This is a study of a designed minibinder, 87 residues long and built largely of helices, set against Exosporium protein C from Bacillus, a protein named for the outermost layer of the bacterial spore.

Target sequence: MGAAGPTGPTGPASPQTAIFFNNLFGSTTVYNPPTVPLNTEVTVVSVPNVSVTSGQNIKVDYALAIEAVNTANSNIIFEIRLYRGGTLVQTRIFNRSLAAAGTQRFPLASTIVDTVPATATVDYSVRVAVTTASNVTSAAAFNRDLNLIRFP
Starting binder: DNLSYEDKKEIVDKAAEVYELLDKGKFDEEVIRLVNEMPQKGGSIELIILVLEDILRAYEEGKYKKKPPKEAIKFLRKKLEELEAQQ

In silico complex, binder last:
Amino acid sequence: MGAAGPTGPTGPASPQTAIFFNNLFGSTTVYNPPTVPLNTEVTVVSVPNVSVTSGQNIKVDYALAIEAVNTANSNIIFEIRLYRGGTLVQTRIFNRSLAAAGTQRFPLASTIVDTVPATATVDYSVRVAVTTASNVTSAAAFNRDLNLIRFP
Amino acid sequence: DNLSYEDKKEIVDKAAEVYELLDKGKFDEEVIRLVNEMPQKGGSIELIILVLEDILRAYEEGKYKKKPPKEAIKFLRKKLEELEAQQ
């Protein structure tokens, strides 16, 4: 269980770099038909209440593991989508095939600088959608880290 | 099926352990225990059948590094027949 990072520094003495983060242990199911079918966007980690100013650069780093539970000769394609509020900022697509049955965990990380278009308080979220599953009975996201550095 | 992620993982992980033991030419009480301990709740029987079929198909296709003992194959075929009768 991770905690959401603090909202900005207390009081306006001078502009300072701020860190916001959320780090979650355990898992969130991203594919398990029929309850979580293909093409279901599942939020796997978020950082709430990030105050941003138009033109500000936010360094966004995320890391997670996608675990697939598969029978022989499997294929899974999933997208990891980064959102600022309701706006899609980044999509990364992953394609994995395995000959052997079993449970495999794929570590993944990404970094981006997000230049904010409007002053707001927003959530940043990482969402996963499994778009193809052949011989994959379910999948989950583990060890989910979302870290933000807000620059003055 | 309405199986939890955890139940599906347990079935598949146990099947992978069985495959690894068979790939070493082993058939003992651990293989039998792994197969018998696969959760048989909700719609799990279909997944168990699928993973046992995969294990047997690997035998038919000659994919094992060491040939599993014939008694292991007989056990798995009997278990598969029993599970299929429950559907």
């Amino acid at each position: 269980m991770g905690a959401a990072g603090p909202t900005g520094p207390t009081g306006p003495a001078s502009p300072q770099t701020a860190i916001f983060f959320n780090n979650l242990f355990g898992s969130t199911t991203v594919y398990n038909p029929p309850t979580v079918p293909l093409n279901t966007e599942v939020t796997v980690v978020s950082v709430p209440n990030v105050s941003v100013t138009s033109g500000q650069n936010i360094k966004v780093d995320y890391a997670l593991a996608i675990e697939a539970v598969n029978t022989a000769n499997s294929n899974i394609i999933f997208e990891i989508r980064l959102y600022r509020g309701g706006t899609l900022v980044q999509t990364r697509i992953f394609n994995r095939s395995l000959a052997a049955a079993g449970t495999q965990r794929f570590p993944l990380a990404s970094t981006i600088v997000d230049t904010v278009p409007a002053t707001a308080t927003v959530d940043y979220s990482v969402r996963v959608a499994v778009t193809t599953a052949s011989n994959v009975t379910s999948a989950a996201a583990f060890n989910r880290d979302l870290n933000l550095i807000r620059f003055p | 099926d309405n199986l939890s992620y955890e139940d599906k993982k347990e079935i598949v992980d146990k099947a992978a352990e069985v495959y690894e033991l068979l790939d070493k030419g082993k058939f003992d009480e651990e293989v039998i225990r792994l197969v018998n301990e696969m959760p048989q709740k909700g719609g799990s029987i279909e997944l168990i059948i699928l993973v046992l079929e995969d294990i047997l198909r690997a035998y038919e296709e000659g994919k094992y590094k060491k040939k599993p003992p014939k008694e292991a194959i007989k056990f798995l075929r009997k278990k598969l027949e029993e599970l299929e009768a429950q559907q």

The structures and the rankings described here were all computed; nothing was measured in the laboratory, so whether any of these proteins binds is unknown.

The site on the target is a strand surface edged by loops. Its strands offer many small polar threonines (T29, T103, T137), a greasy strip made of V69, A139, A140 and F142, and two charged residues, E67 and R105. The loops around it contribute N32, P33 and P34 on one side and T71, A72, A101 and N135 elsewhere. The starting binder met this surface mainly with helix 1. There Y5 hydrogen-bonded to target E67 and lay against V69, S138, A139, A140 and F142, K8 reached N32 and T137, K9 paired with E67, V12 sat on V69 and G102, and D13 hydrogen-bonded to T103. The binder's helix 3 added L47, against T137, and D54, whose side chain hydrogen-bonded to the backbone of A72. Each variant below is compared with the parent, meaning the best design up to that point.

The first variant carried L47→E in helix 3, and it ranked far lower than the parent in the prediction. L47 had rested its greasy side chain on target T137. Glutamate is of similar length but charged, and the model could not place it with confidence. A likely reason is that a negative charge is poorly repaid in a spot where the leucine had made only nonpolar contact. The starting design remained the parent.

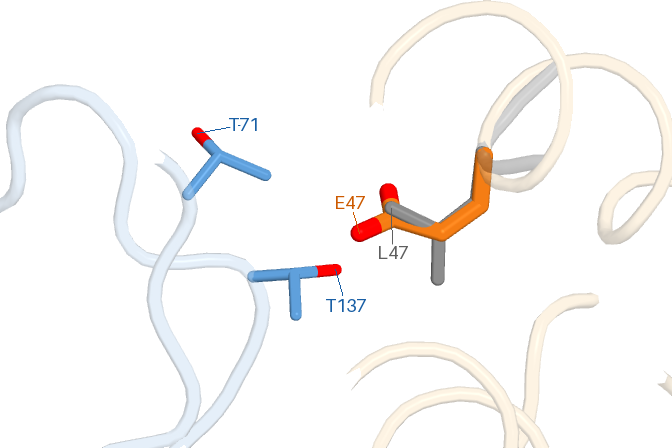
L47→E modelled onto the parent's pose, with the old side chain in gray, the new one in orange and target residues T71 and T137 in blue. The close-ups each come from a single predicted structure, whose polar contacts are dashed; the text counts only contacts that most of the models share.

The next variant combined K9→I in helix 1 with D54→S in helix 3. Computed binding went down by a large margin, and the parent was kept. K9 had formed a salt bridge with target E67 while its chain lay along V69 and T103; D54 had held the backbone of A72. Isoleucine cannot pair with E67, which may account for part of the loss, but the two mutations came together and the new pose was uncertain, so the blame cannot be divided.

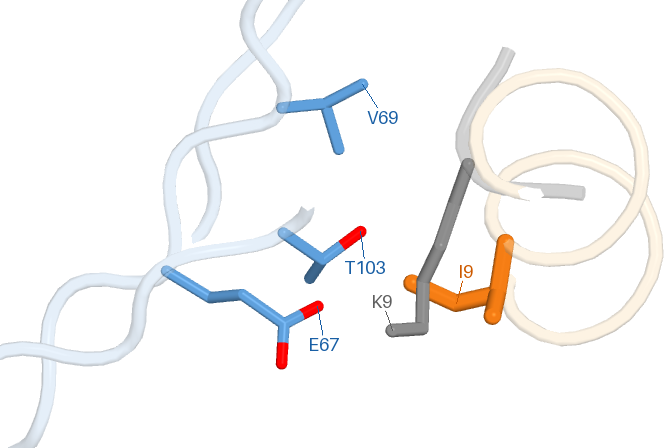
K9→I beside target residues E67, V69 and T103.

N2→D, in the loop before helix 1, was paired with D54→E in helix 3. This variant came out behind in the prediction, plainly though not drastically, and was set aside. N2 had made only slight contact with target P34, whereas D54 had its hydrogen bond to the backbone of A72. Glutamate keeps the charge of aspartate but is longer, so it may not have fitted the same short reach. Neither new side chain was placed reliably, and either could be responsible.

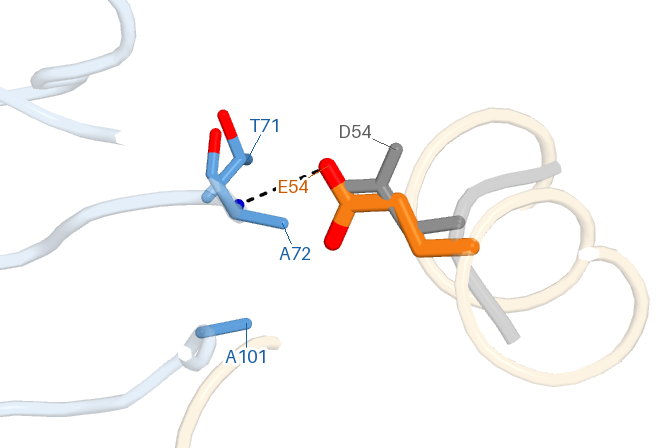
D54→E near target residues T71, A72 and A101.

L3→A, also in the loop before helix 1, was predicted to be harmless: the variant ranked about level with the parent, which stayed in place. The contact at this position was a hydrogen bond from the binder's backbone to target N32, and it was still there with alanine. Since the leucine side chain had no listed contact of its own, trimming it probably cost little.

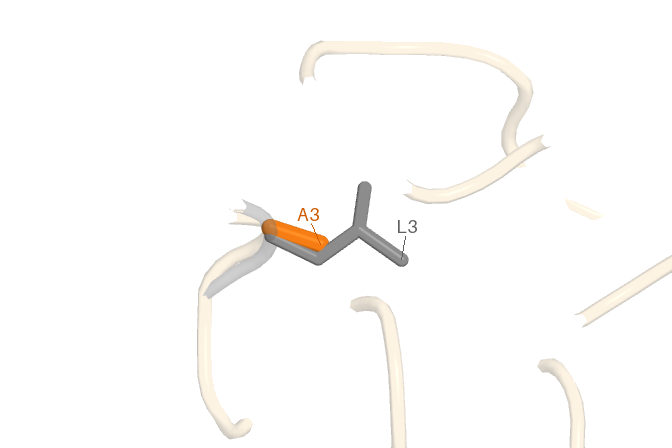
L3→A, at a position where no target residue lies close enough to the side chain to be drawn.

One variant placed two arginines side by side, S4→R and Y5→R, where the loop runs into helix 1. It was predicted to be very harmful, and the parent did not change. S4 had only grazed target N32. Y5 had done much more, hydrogen-bonding to E67 and covering V69, S138, A139, A140 and F142 with its ring. Arginine could in principle answer the charge of E67, but it lacks an aromatic ring to spread over the greasy strip, which is the likelier source of the loss. The pair was not separated, and its pose was not trustworthy.

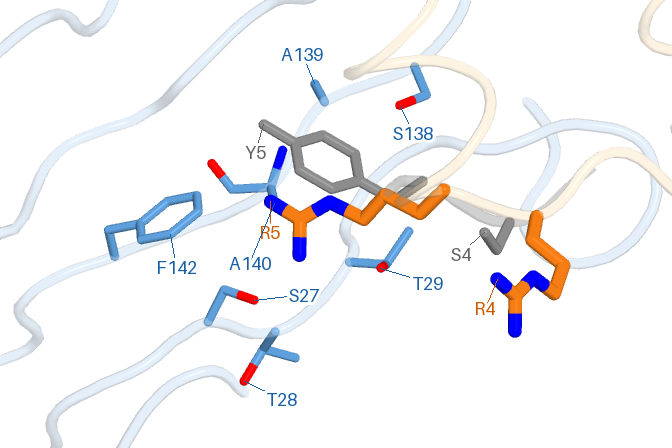
Y5→R and S4→R modelled onto the parent's pose, near target residues S27, T28, T29, S138, A139, A140 and F142.

In helix 3, L47→M and L50→M were made together. The variant ranked far lower in the prediction, so the parent was retained. L47 had lain against target T137, while L50 was only marginally in touch with T71. Methionine is nonpolar like leucine, so loss of greasiness is not an obvious cause; its more flexible, unbranched chain may have filled the space less well. With no dependable pose, that remains a guess, and the effect cannot be assigned to either position.

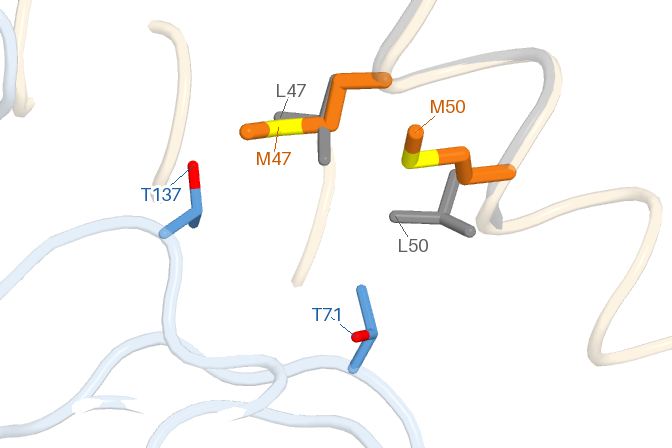
L50→M and L47→M modelled onto the parent's pose, near target residues T71 and T137.

D7→E in helix 1 and S44→A in helix 3 formed the next pair. This variant ranked higher than the parent and replaced it, so both mutations were carried forward. Neither position had a steady contact with the target, before or after. The one recorded gain was at K8, whose side chain now also hydrogen-bonded to the backbone of target P33. The contacts do not show how the two mutations would have led to this, nor which of them mattered.

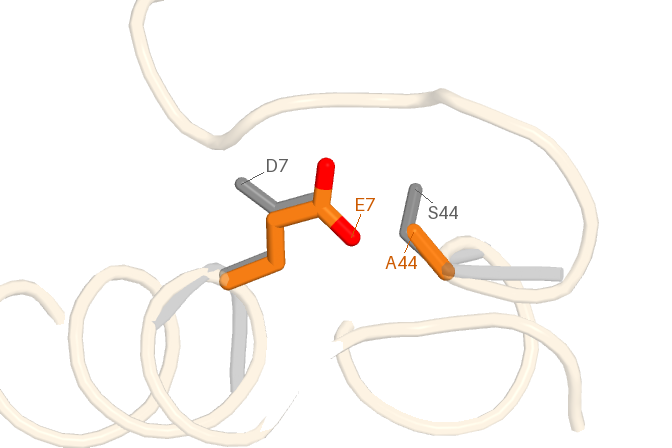
D7→E and S44→A, both too far from the target for any of its residues to be drawn.

L50→K followed, in helix 3 of the new parent. Computed binding went up by a large margin, and the lysine was carried forward. The leucine had no steady contact with the target. The lysine lay against T71 and hydrogen-bonded to N135, and N2 and D54 now rested on P34 and A72. The probable reason is that a long side chain with a polar end could reach loop residues that leucine could not satisfy.

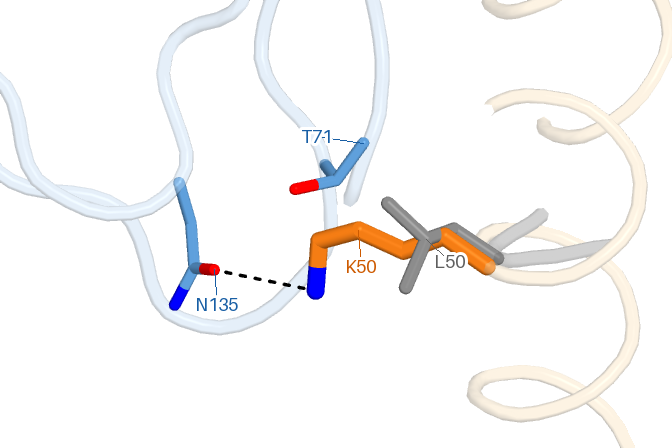
L50→K reaching toward target residues T71 and N135.

D13→H, in helix 1, came out behind in the prediction, by a plain margin, and the parent kept its aspartate. Here the contacts would not have foretold the result. D13 had hydrogen-bonded to target T103; histidine kept that bond and also lay against the same threonine. K9 regained a salt bridge with E67, though it now sat near the like charge of R105. The bulkier ring may have been a poor fit, but the contacts do not establish it.

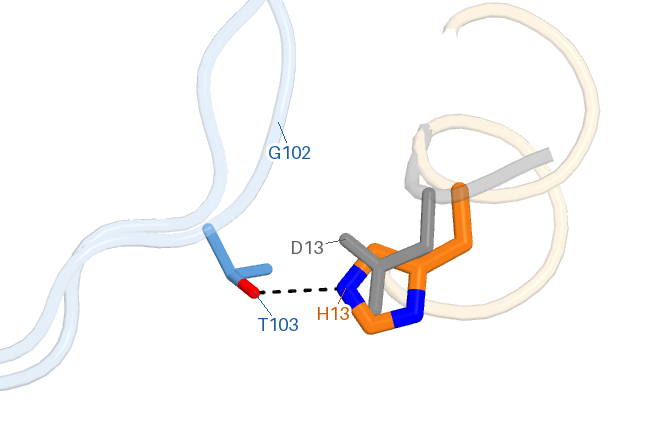
D13→H beside target residues G102 and T103.

K8→M, also in helix 1, ranked far lower in the prediction, and the lysine stayed. K8 had hydrogen-bonded to N32 and to the backbones of P33 and T137. Methionine, similar in length, kept contact with T137 and added S138, but made none of those bonds. Contacts of N2 with P34, L3 with N32 and K9 with V69 disappeared as well. The likeliest reason is that methionine has no polar end with which to replace the lysine's bonds.

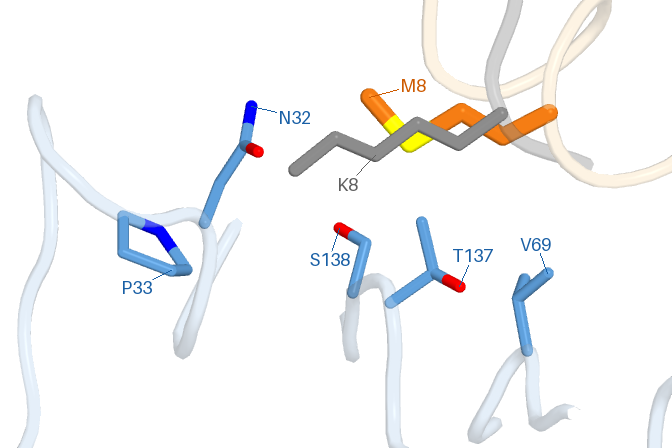
K8→M near target residues N32, P33, V69, T137 and S138.

V12→S in helix 1 was then combined with K50→R in helix 3. The variant was predicted to be far worse than the parent, which was left as it was. V12 had covered V69 and G102 on the target, and K50 had held T71 and N135. Serine is smaller and polar, a probable handicap beside V69. Arginine keeps the positive charge of lysine but is bulkier. The model gave no reliable placement for either, so the two effects stay entangled.

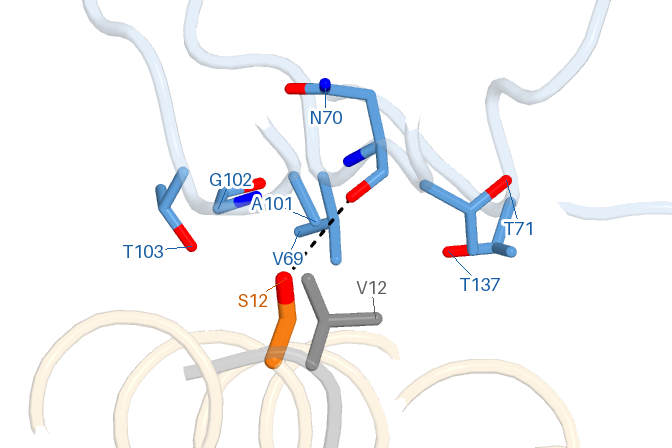
V12→S near target residues V69, N70, T71, A101, G102, T103 and T137.

K8→A tested the lysine position again, this time with a short side chain. Computed binding fell sharply, and K8 was kept. Alanine still touched T137, but the hydrogen bonds to N32 and to the backbones of P33 and T137 were gone. K9 did form its salt bridge with E67, which evidently did not make up the difference. As with methionine, the missing polar end offers the simplest explanation.

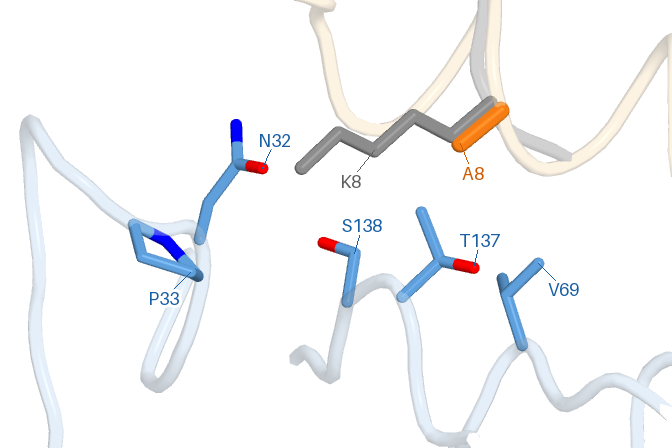
K8→A near target residues N32, P33, V69, T137 and S138.

D13→N returned to the position where histidine had been tried. This variant was predicted to be helpful, ranking higher than the parent, and asparagine was carried forward. The hydrogen bond to T103 was preserved, and K9 again paired with E67 while lying close to R105. Those K9 changes also appeared with histidine, so they cannot by themselves explain the gain. Asparagine nearly matches aspartate in size but has no charge, and a compact, neutral polar group may be what suits T103.

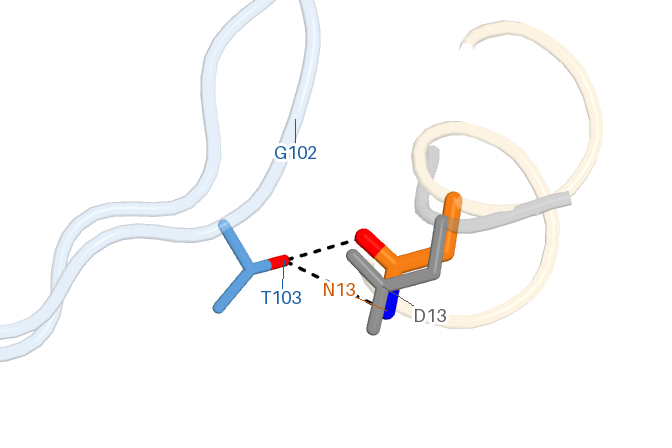
D13→N beside target residues G102 and T103.

K9→Y, in helix 1, ranked far lower in the prediction, and the parent kept its lysine. Tyrosine still lay against E67, V69 and T103, so contact as such was not lacking. What vanished was the salt bridge with E67, along with the contact between L47 and T137. An uncharged ring cannot balance the negative charge of E67, and that is the likely cost, even though it also removed the like charge near R105.

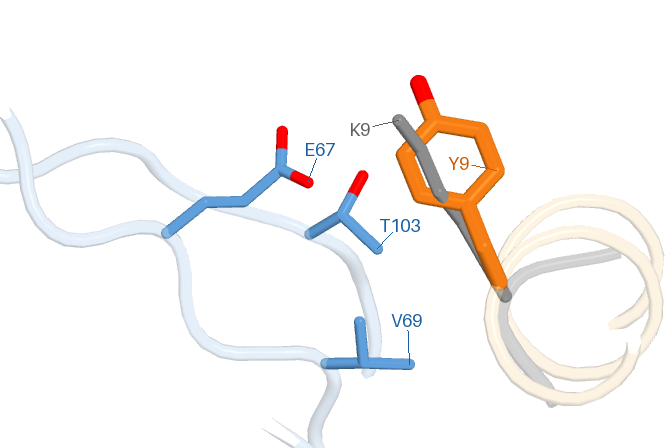
K9→Y against target residues E67, V69 and T103.

V12→A shortened the valine of helix 1 without making it polar. It was predicted to be strongly harmful, and the valine remained. V12 had rested firmly on V69 and G102; alanine made only faint contact with V69, N70, A101 and G102. N13 gained a hydrogen bond to the backbone of T103, without rescuing the variant. The small methyl group probably left the surface around V69 poorly covered.

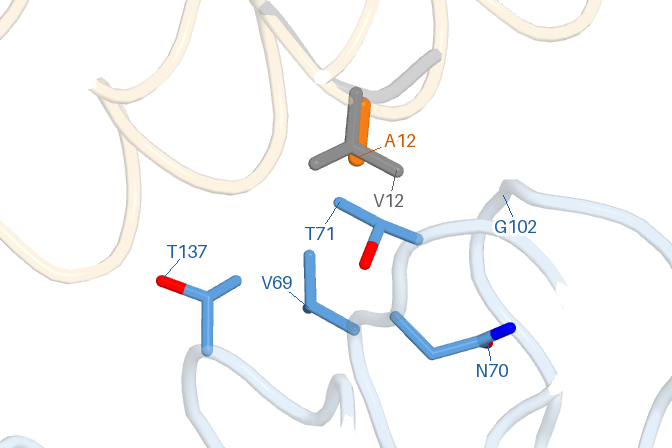
V12→A near target residues V69, N70, T71, G102 and T137.

A16→G was made one turn further along helix 1. The variant came out plainly behind in the prediction, and the alanine was kept. A16 had only brushed A101 and G102, and glycine still brushed A101. Meanwhile V12 added contact with N70, and N13 with the backbone of T103. Contacts with the target therefore do not explain the drop; glycine's tendency to loosen helices may.

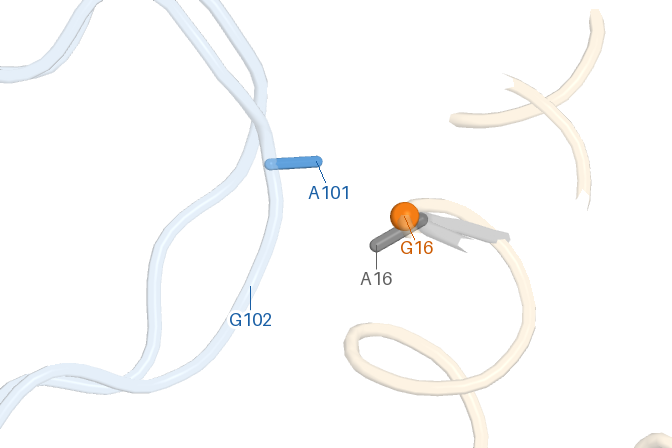
A16→G near target residues A101 and G102.

V12→Q put a longer, polar side chain at the valine position. Computed binding went down by a large margin, and the parent was unchanged. In place of valine's contact with V69 and G102, the model offered no placement that could be trusted. Glutamine's polar amide is probably ill suited to a spot that valine had filled with a compact greasy group.

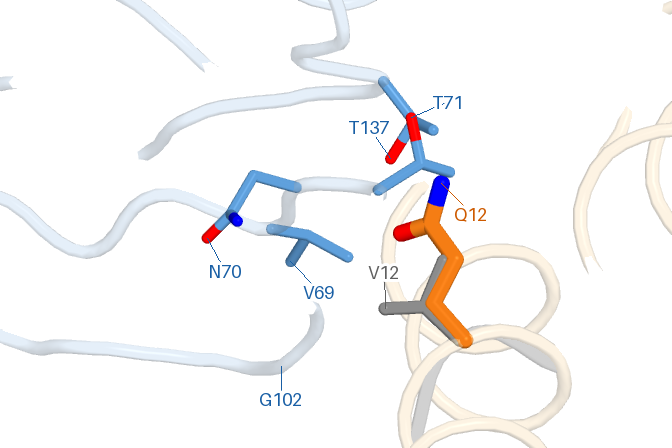
V12→Q modelled onto the parent's pose, near target residues V69, N70, T71, G102 and T137.

The best design overall was therefore the parent carrying D7→E, S44→A, L50→K and D13→N, and it ranked far higher than the starting binder in the prediction.

Best binder: DNLSYEEKKEIVNKAAEVYELLDKGKFDEEVIRLVNEMPQKGGAIELIIKVLEDILRAYEEGKYKKKPPKEAIKFLRKKLEELEAQQ

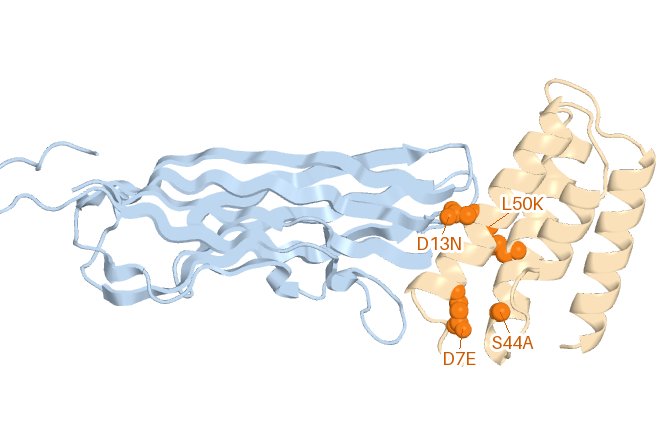
The whole complex of the best design, with the target in pale blue, the binder in pale orange and the side chains that differ from the start shown as orange spheres.

Taken together, the predictions favor a binder that lays helix 1 along the strands and uses helix 3 to reach the loops. On helix 1, position 8 calls for a lysine that can hydrogen-bond to N32 and to the backbones of P33 and T137; neither a greasy chain of similar length nor a short one replaced it. Position 9 also favors lysine, to pair with E67 while lying along V69 and T103. Position 12 wants a compact greasy side chain over V69 and G102: alanine was too small, glutamine fared badly, and serine failed in a pair. Position 13 favors a small neutral polar group beside T103, with asparagine ahead of aspartate and histidine behind it. Alanine is preferred to glycine at position 16.

On helix 3, position 50 rewards a lysine that reaches T71 and N135, while leucine at 47 is best left against T137, since glutamate there was strongly disfavored. Other advice is less certain because the mutations came in pairs: an aromatic residue at position 5, over the greasy strip, and aspartate at 54, near A72, both look worth keeping. The leucine side chain at position 3 appears dispensable. The main things to avoid are losing the lysines' polar ends, putting a negative charge against T137, and judging a mutation by contact alone, since several variants kept or gained contacts and still ranked lower.